An arginine surrounded by acidic side chains marks this site on a bacterial polymerase beta nucleotidyltransferase domain-containing protein. The starting binder was a helical minibinder of 68 residues. All structures and binding outcomes described here were computed, not measured.

Target sequence: MYKRKLSDMDKKEFINTISDIICLKKDMMFAYIFGSFISKDEFNDIDIGVYINDIEEGTILKYELELECELEAIIRIPVDVRIINNAPISFVYNILRNKVLILDNDKDLRSDFEGLIYKKYFDIQYLRNEYLREIVNAAI

Starting binder sequence: SLFEAAFALFEEARGSLEKVEAVWDEQGPLLQALEGKMPDAEYKSYKRELGRIYFGLLREIAEAEARQ

This is the structural model for those sequences.
């Protein structure tokens, strides 16, 4: 696996280039960059999470692959695109903890989506913690 | 290997939109079923390679038709 290093300024230039390309996608409501590209000194690829208006389940994979190919052809770095509309709660929560917002065509939709993810994630954590507390308090 | 098998099927379909789409209709769902069932780096690499093959073949067909 090929590891890459870029300065913070070079990373900003790639982010701006990606943003300029995806802003032309009218069905894309918002998008994040996440993963090792923004969180570490070394990375293999650029991870992008996207929210697509009216996405159909049968078209998800083609959409992701087409965008990955389009972006890589321009920026010459491998890209992994994930449509996050219905992605697992913990996956999206981990994006939200450390991401760069690179497109925001519907601030209210994005705010509602993020809020719902936080609520669901913490509701699961609350139930898990109540279960563990019950186990600790139970007689052996 | 899954890559070699898929590549061979797409190569046999080269030049025919109908055949390329038929291979994708089989290979796409198989790829999607692997998400979360293999190491993430391996999944991303396989996904990327399938995309390159599939969209590369579509581009070739479109370019050939534009020359007519």
């Amino acid at each position: 696996m090929y590891k890459r290093k870029l300065s913070d300024m070079d990373k900003k230039e790639f982010i701006n280039t990606i943003s300029d390309i995806i802003c032309l996608k009218k069905d894309m409501m918002f998008a994040y960059i996440f993963g090792s590209f923004i969180s570490k000194d070394e990375f293999n690829d650029i991870d992008i999470g996207v929210y697509i208006n009216d996405i159909e389940e049968g078209t998800i994979l083609k959409y992701e692959l087409e965008l990955e190919c389009e972006l890589e052809a321009i920026i010459r770095i491998p890209v992994d695109v994930r449509i996050i509309n219905n992605a697992p709660i913990s996956f999206v929560y981990n994006i939200l903890r450390n991401k760069v917002l690179i497109l925001d065509n519907d601030k209210d939709l994005r705010s509602d989506f993020e809020g719902l993810i936080y609520k669901k994630y913490f509701d699961i954590q609350y139930l898990r913690n109540e279960y563990l507390r019950e186990i600790v308090n139970a007689a052996i | 290997s899954l890559f070699e098998a898929a590549f061979a099927l797409f190569e046999e379909a080269r030049g025919s939109l109908e055949k390329v789409e038929a291979v994708w209709d089989e290979q796409g769902p198989l790829l999607q079923a692997l998400e979360g069932k293999m190491p993430d780096a391996e999944y991303k690499s396989y996904k990327r390679e399938l995309g390159r093959i599939y969209f590369g073949l579509l581009r070739e067909i479109a370019e050939a038709e534009a020359r007519q």

That arginine, the target's Arg82, lay on a strand near a helix bearing Leu61, Lys62, Leu65 and several glutamates. The binder met this surface with its second and third helices. Each trial mutated the best binder so far, called the reference.

In trial 1, glycine 36 to tyrosine beat the starting design on predicted affinity by a wide margin. The glycine, in a binder loop, had made no lasting contact, whereas the tyrosine lay against the target's Ala87, Pro88 and Phe91. Covering this nonpolar patch with a ring probably explained the gain, which came despite a lost salt bridge from binder Arg52 to target Glu72. The variant became the reference.

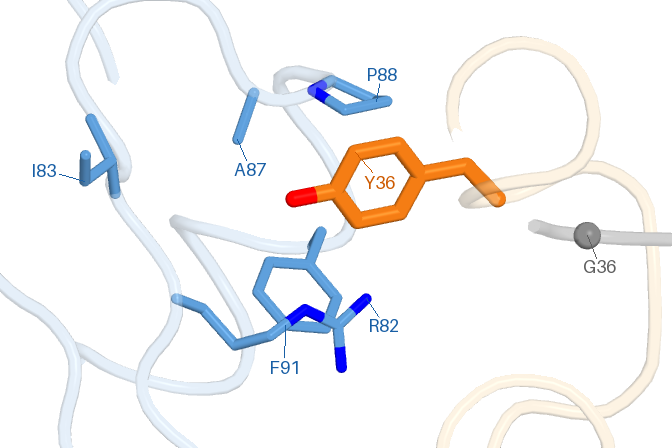
Glycine 36 to tyrosine near target Arg82, Ala87, Pro88 and Phe91, with the old residue gray, the new one orange and the target's residues blue. Only one of the repeated predictions is pictured each time, with dashes for its possible hydrogen bonds; the text goes by what most predictions agree on, which may be fewer bonds.

In trial 2, introducing alanine 5 to glutamate left predicted binding about the same. Neither side chain, on the binder's first helix, made steady contact with the target, and the reference stayed.

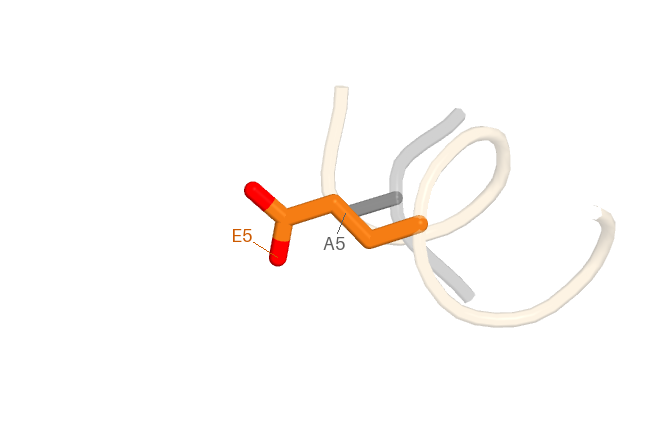
Alanine 5 to glutamate, with no target residue close enough to draw.

The prediction for trial 3 was that tyrosine 43 to phenylalanine weakened binding. Both rings reached from the third helix to rest on the target's Arg82, so the contacts did not explain why the hydroxyl mattered. Tyrosine was kept.

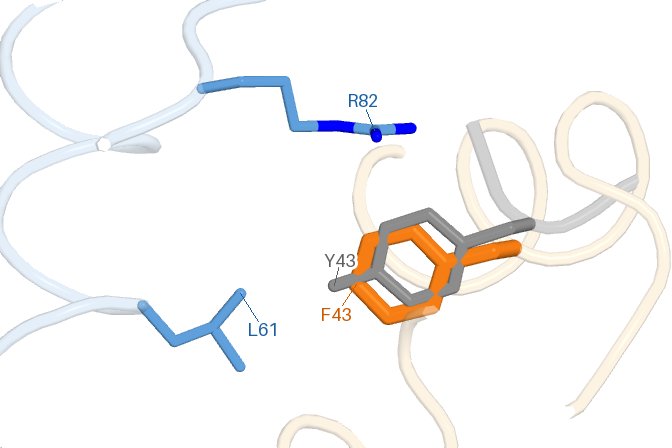
Tyrosine 43 to phenylalanine beside target Leu61 and Arg82.

In trial 4, lysine 47 to leucine severely impaired modelled binding. From the third helix, the lysine had lain against the target's Leu61 and Leu65, formed salt bridges with Glu64, Glu68 and Asp80, and hydrogen-bonded to the Val81 backbone. Leucine offers only hydrocarbon, which probably left that acidic cluster without a partner. The variant could not be placed reliably on the target and was dropped.

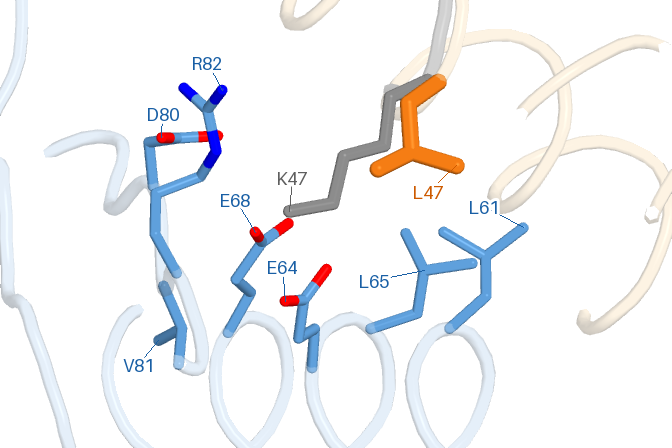
Lysine 47 to leucine, overlaid on the reference pose, among target Leu61, Glu64, Leu65, Glu68 and Asp80.

Trial 5 paired glutamate 35 to aspartate with phenylalanine 55 to leucine, and lost to the reference on predicted binding. On the second helix, Asp35 preserved the salt bridge to target Arg82. On the third, Leu55 still touched target Leu65 but lacked the ring's contact with Glu66. Reduced coverage may have hurt, although neither mutation was tested alone.

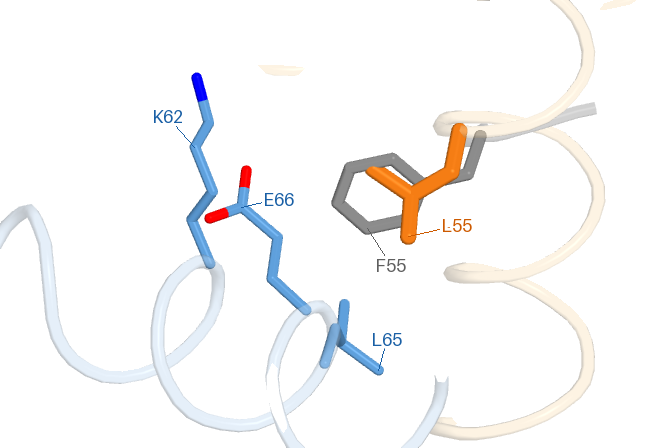
Phenylalanine 55 to leucine against target Lys62, Leu65 and Glu66.

Trial 6 modified the binder through tyrosine 43 to glutamate and arginine 48 to leucine, and computed affinity fell sharply. In the reference, Tyr43 leaned on target Arg82, while Arg48, also on the third helix, paired with target Glu72, touched Pro78 and hydrogen-bonded to the Val79 backbone. No dependable binding arrangement emerged, and the loss could not be assigned to either mutation. Both were discarded.

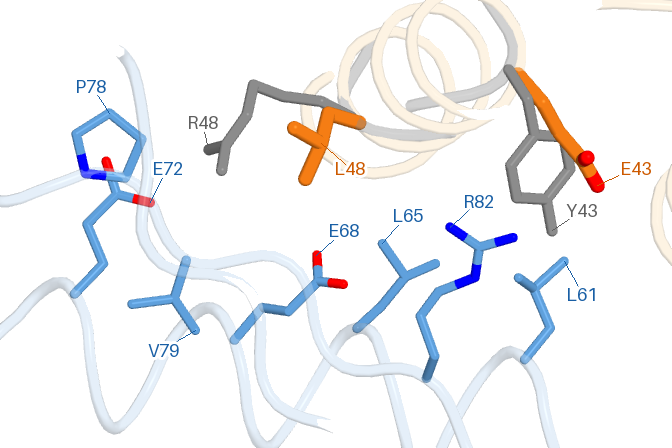
Tyrosine 43 to glutamate and arginine 48 to leucine, overlaid on the reference pose, near target Glu72, Pro78, Val79 and Arg82.

In trial 7, tyrosine 36 to phenylalanine with aspartate 40 to lysine lost to the reference on predicted affinity. Phe36 kept the target's Pro88 and Phe91 but let go of Ala87. Asp40, on the third helix, had formed a salt bridge with target Arg82, whereas lysine, sharing the arginine's charge, found no steady partner. Binder Lys47 also lost its bridge to target Asp80. Either mutation could have been responsible.

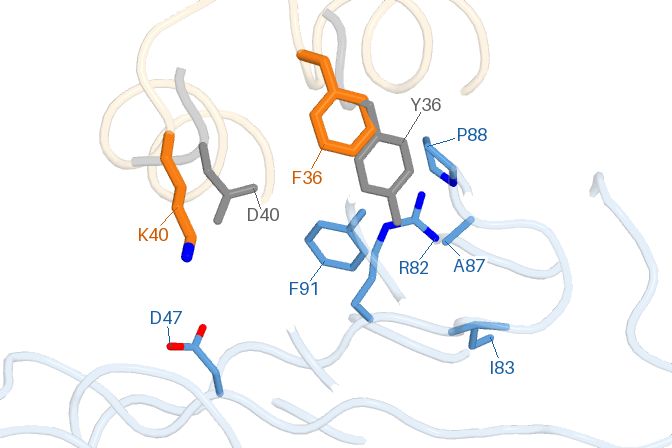
Tyrosine 36 to phenylalanine and aspartate 40 to lysine near target Arg82, Ala87, Pro88 and Phe91.

In trial 8, introducing lysine 47 to asparagine greatly lowered predicted binding, and the binder's placement became uncertain. Asparagine is polar but short and neutral, so it presumably could neither span the target's leucines nor balance the acids beside them. Lysine stayed.

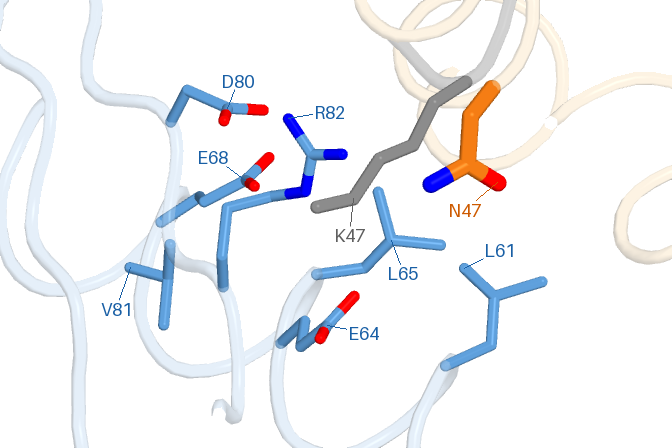
Lysine 47 to asparagine, overlaid on the reference pose, among target Leu61, Glu64, Leu65, Glu68 and Asp80.

The prediction for trial 9 was that lysine 44 to arginine with lysine 47 to tyrosine weakened binding drastically. Lys44, on the third helix, had bridged the target's Asp45 and Asp47. Arginine retained that charge, while tyrosine removed the charge at position 47 and so seemed the likelier cause. With two mutations and no trustworthy complex, this remained an inference, and neither was kept.

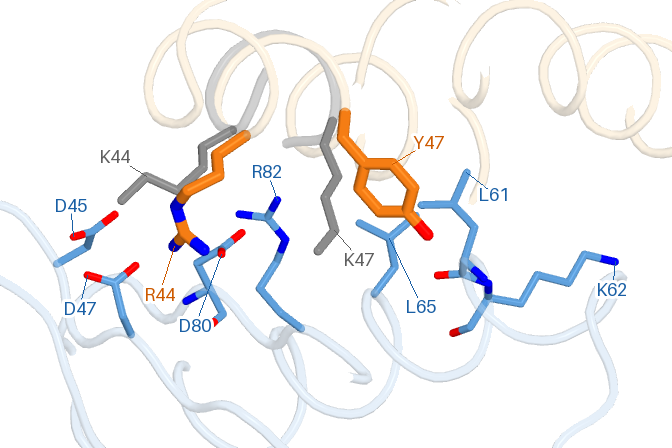
Lysine 44 to arginine and lysine 47 to tyrosine, overlaid on the reference pose, near target Asp45, Asp47, Leu65 and Asp80.

In trial 10, serine 16 to aspartate with tryptophan 24 to methionine improved modelled binding. Loop position 16 had no steady target contact before or after. On the second helix, Trp24 had covered the target's Leu61, Lys62 and Leu65, whereas Met24 touched only Lys62. However, binder Asp25 gained a salt bridge to that lysine, and binder Pro29 and Gln32 reached target Gly58 and Ile60, respectively, while binder Tyr43 and Tyr54 lost contacts. The slimmer side chain may have let the helix settle differently, though its effect was not isolated. Both mutations entered the reference.

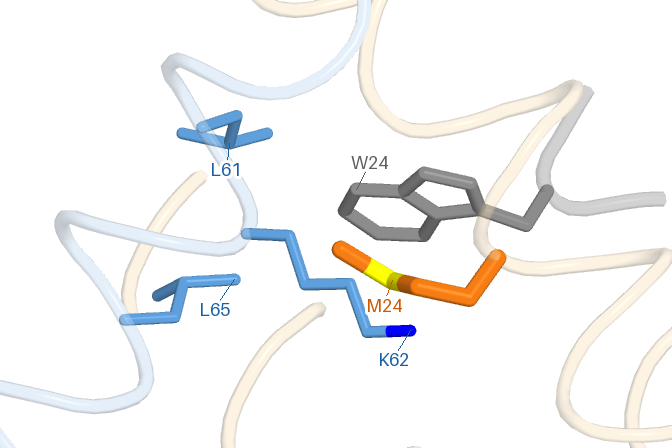
Tryptophan 24 to methionine beside target Leu61, Lys62 and Leu65.

Trial 11 combined glutamate 35 to lysine with tyrosine 36 to phenylalanine, and lost heavily to the new reference on predicted binding. Position 35 traded its salt bridge with target Arg82 for one with target Glu64, while Phe36 still touched the whole nonpolar patch. Relieving the repulsion from Glu64 was evidently not enough, perhaps because the arginine pairing or the tyrosine hydroxyl was worth more.

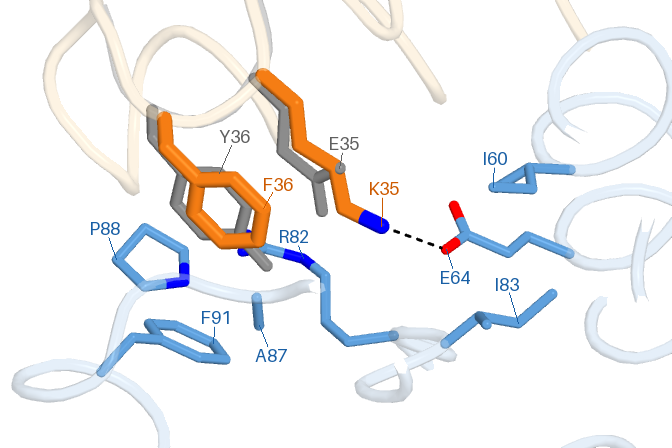
Glutamate 35 to lysine and tyrosine 36 to phenylalanine near target Glu64, Arg82, Pro88 and Phe91.

Trial 12 changed lysine 44 to leucine and arginine 48 to leucine, and computed affinity dropped steeply, with no convincing complex. The leucines could not replace the salt bridges from Lys44 to target Asp45 and Asp47, or from Arg48 to target Glu72. Removing two positive charges opposite an acidic surface was the probable cause, and the reference stood.

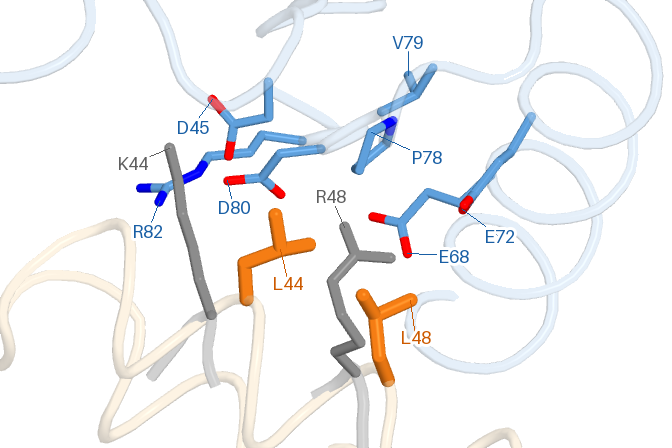
Lysine 44 to leucine and arginine 48 to leucine near target Asp45, Glu72, Pro78 and Asp80.

In trial 13, tyrosine 43 to leucine with lysine 47 to glutamine fell far behind the reference on predicted affinity. Binder Tyr43 by then only grazed the target's Leu61 and Arg82, so suspicion rested on the glutamine, which can hydrogen-bond but cannot form salt bridges. The modelled arrangement was too uncertain to confirm this.

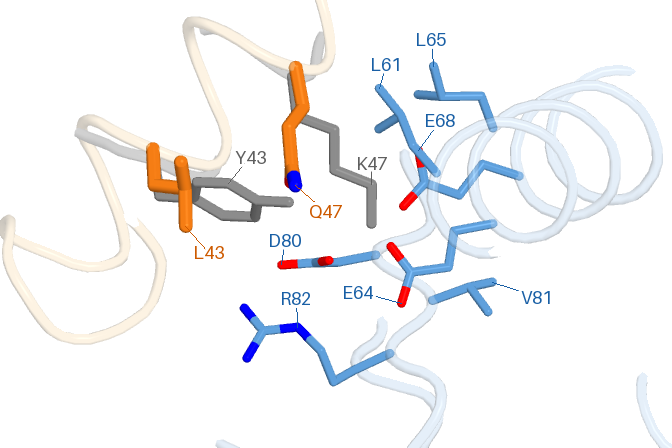
Tyrosine 43 to leucine and lysine 47 to glutamine near target Leu61, Glu64, Glu68, Asp80 and Arg82.

In trial 14, introducing methionine 24 to glutamate and lysine 47 to asparagine greatly lowered expected binding. Glutamate might in principle have paired with target Lys62, which the methionine had touched, but no reliable complex formed. Asparagine alone had been very damaging earlier, so the glutamate's share was unknown. Neither was carried forward.

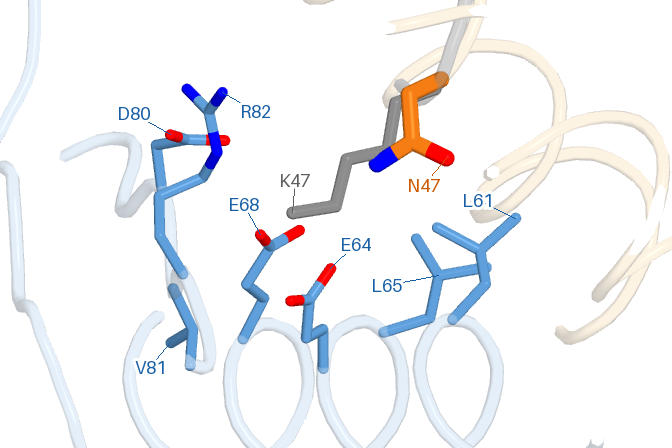
Lysine 47 to asparagine, overlaid on the reference pose, facing target Glu64, Glu68, Asp80 and Val81.

The prediction for trial 15 was that alanine 5 to glutamate strengthened binding. The position still had no steady target contact, although binder Leu50 now met the target's Leu61 and Leu65, and binder Leu31 left Leu61. Any effect was presumably indirect, and the contacts did not settle why the same mutation had tied earlier. Glu5 joined the reference.

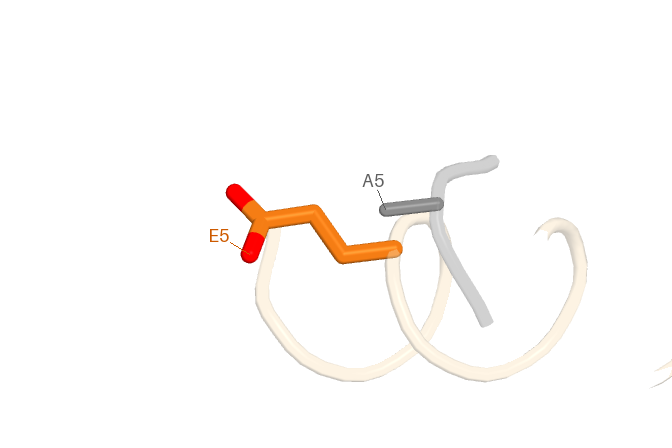
Alanine 5 to glutamate, with no target residue near enough to appear.

In trial 16, tyrosine 36 to isoleucine badly impaired modelled binding. Isoleucine only brushed the target's Pro88 and lost Ala87 and Phe91, and contacts along the binder's second helix shifted. The patch seemed to need a ring's reach and flat face, beyond simple hydrophobicity. Tyrosine was retained.

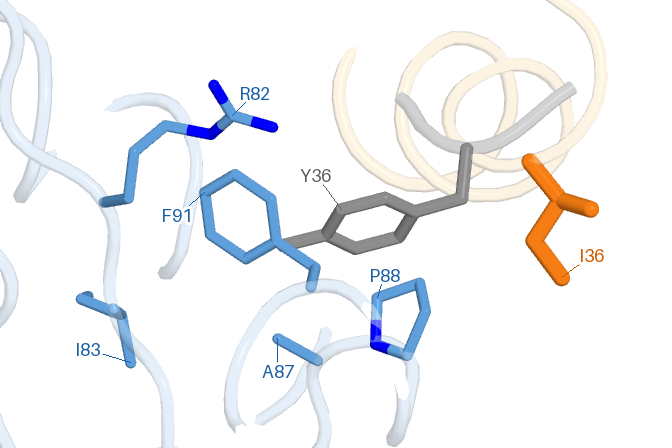
Tyrosine 36 to isoleucine beside target Ala87, Pro88 and Phe91.

In trial 17, glutamine 32 to asparagine roughly tied with the reference on predicted binding. The shorter amide, on the second helix, kept target Ile60 and gave up Leu61, a contact that apparently mattered little. Glutamine stayed.

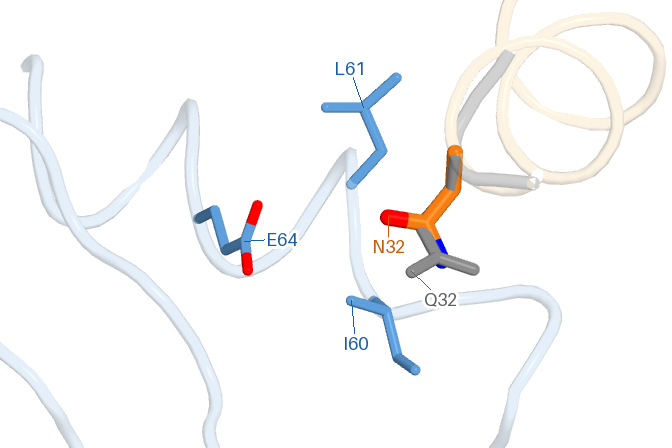
Glutamine 32 to asparagine near target Ile60, Leu61 and Glu64.

Trial 18 changed arginine 48 to valine, and computed affinity held about steady, leaving the reference unchanged. Valine lost both the salt bridge to target Glu72 and the hydrogen bond to the Val79 backbone. This tolerance hinted that the mutations at positions 43 and 44 drove the losses in trials 6 and 12, although those variants carried leucine at 48.

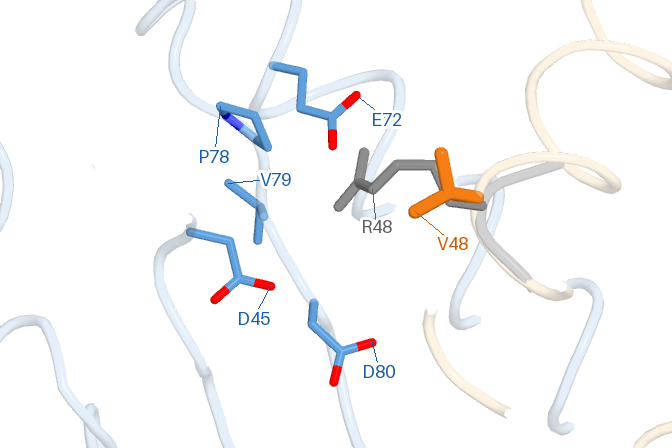
Arginine 48 to valine near target Glu72, Pro78 and Val79.

The best design overall came from trial 15 and was predicted to bind far better than the start. It carried alanine 5 to glutamate, serine 16 to aspartate, tryptophan 24 to methionine and glycine 36 to tyrosine.

Final binder sequence: SLFEEAFALFEEARGDLEKVEAVMDEQGPLLQALEYKMPDAEYKSYKRELGRIYFGLLREIAEAEARQ

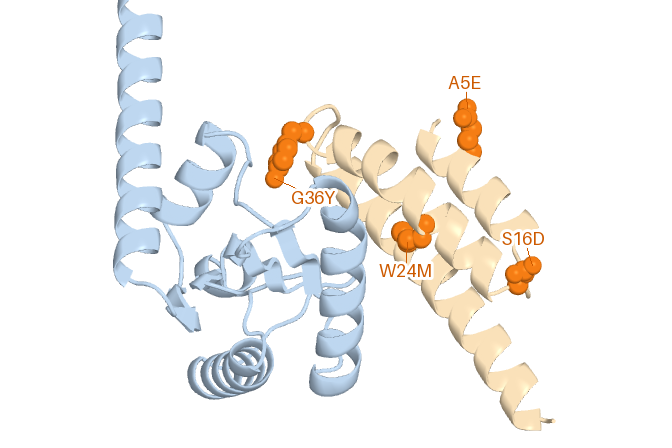
The final complex, with the target pale blue, the binder pale orange and the side chains that differ from the start as orange spheres.

For this target, the predictions favored a lysine at binder position 47, long enough to cross the target's Leu61 and Leu65 and charged to meet Glu64, Glu68 and Asp80. They also favored tyrosine at 36, over the target's Ala87, Pro88 and Phe91, and preferred tyrosine to phenylalanine at 43. Paired mutations gave less certain support for lysine at 44 facing the target's aspartates, acidic residues at 35 and 40 around its Arg82, methionine at 24 and phenylalanine at 55. Away from the interface, glutamate at 5 helped only in the later background, while positions 32 and 48 each tolerated a smaller side chain. The changes the predictions most clearly argued against were a neutral residue at 47 and the loss of the ring at 36.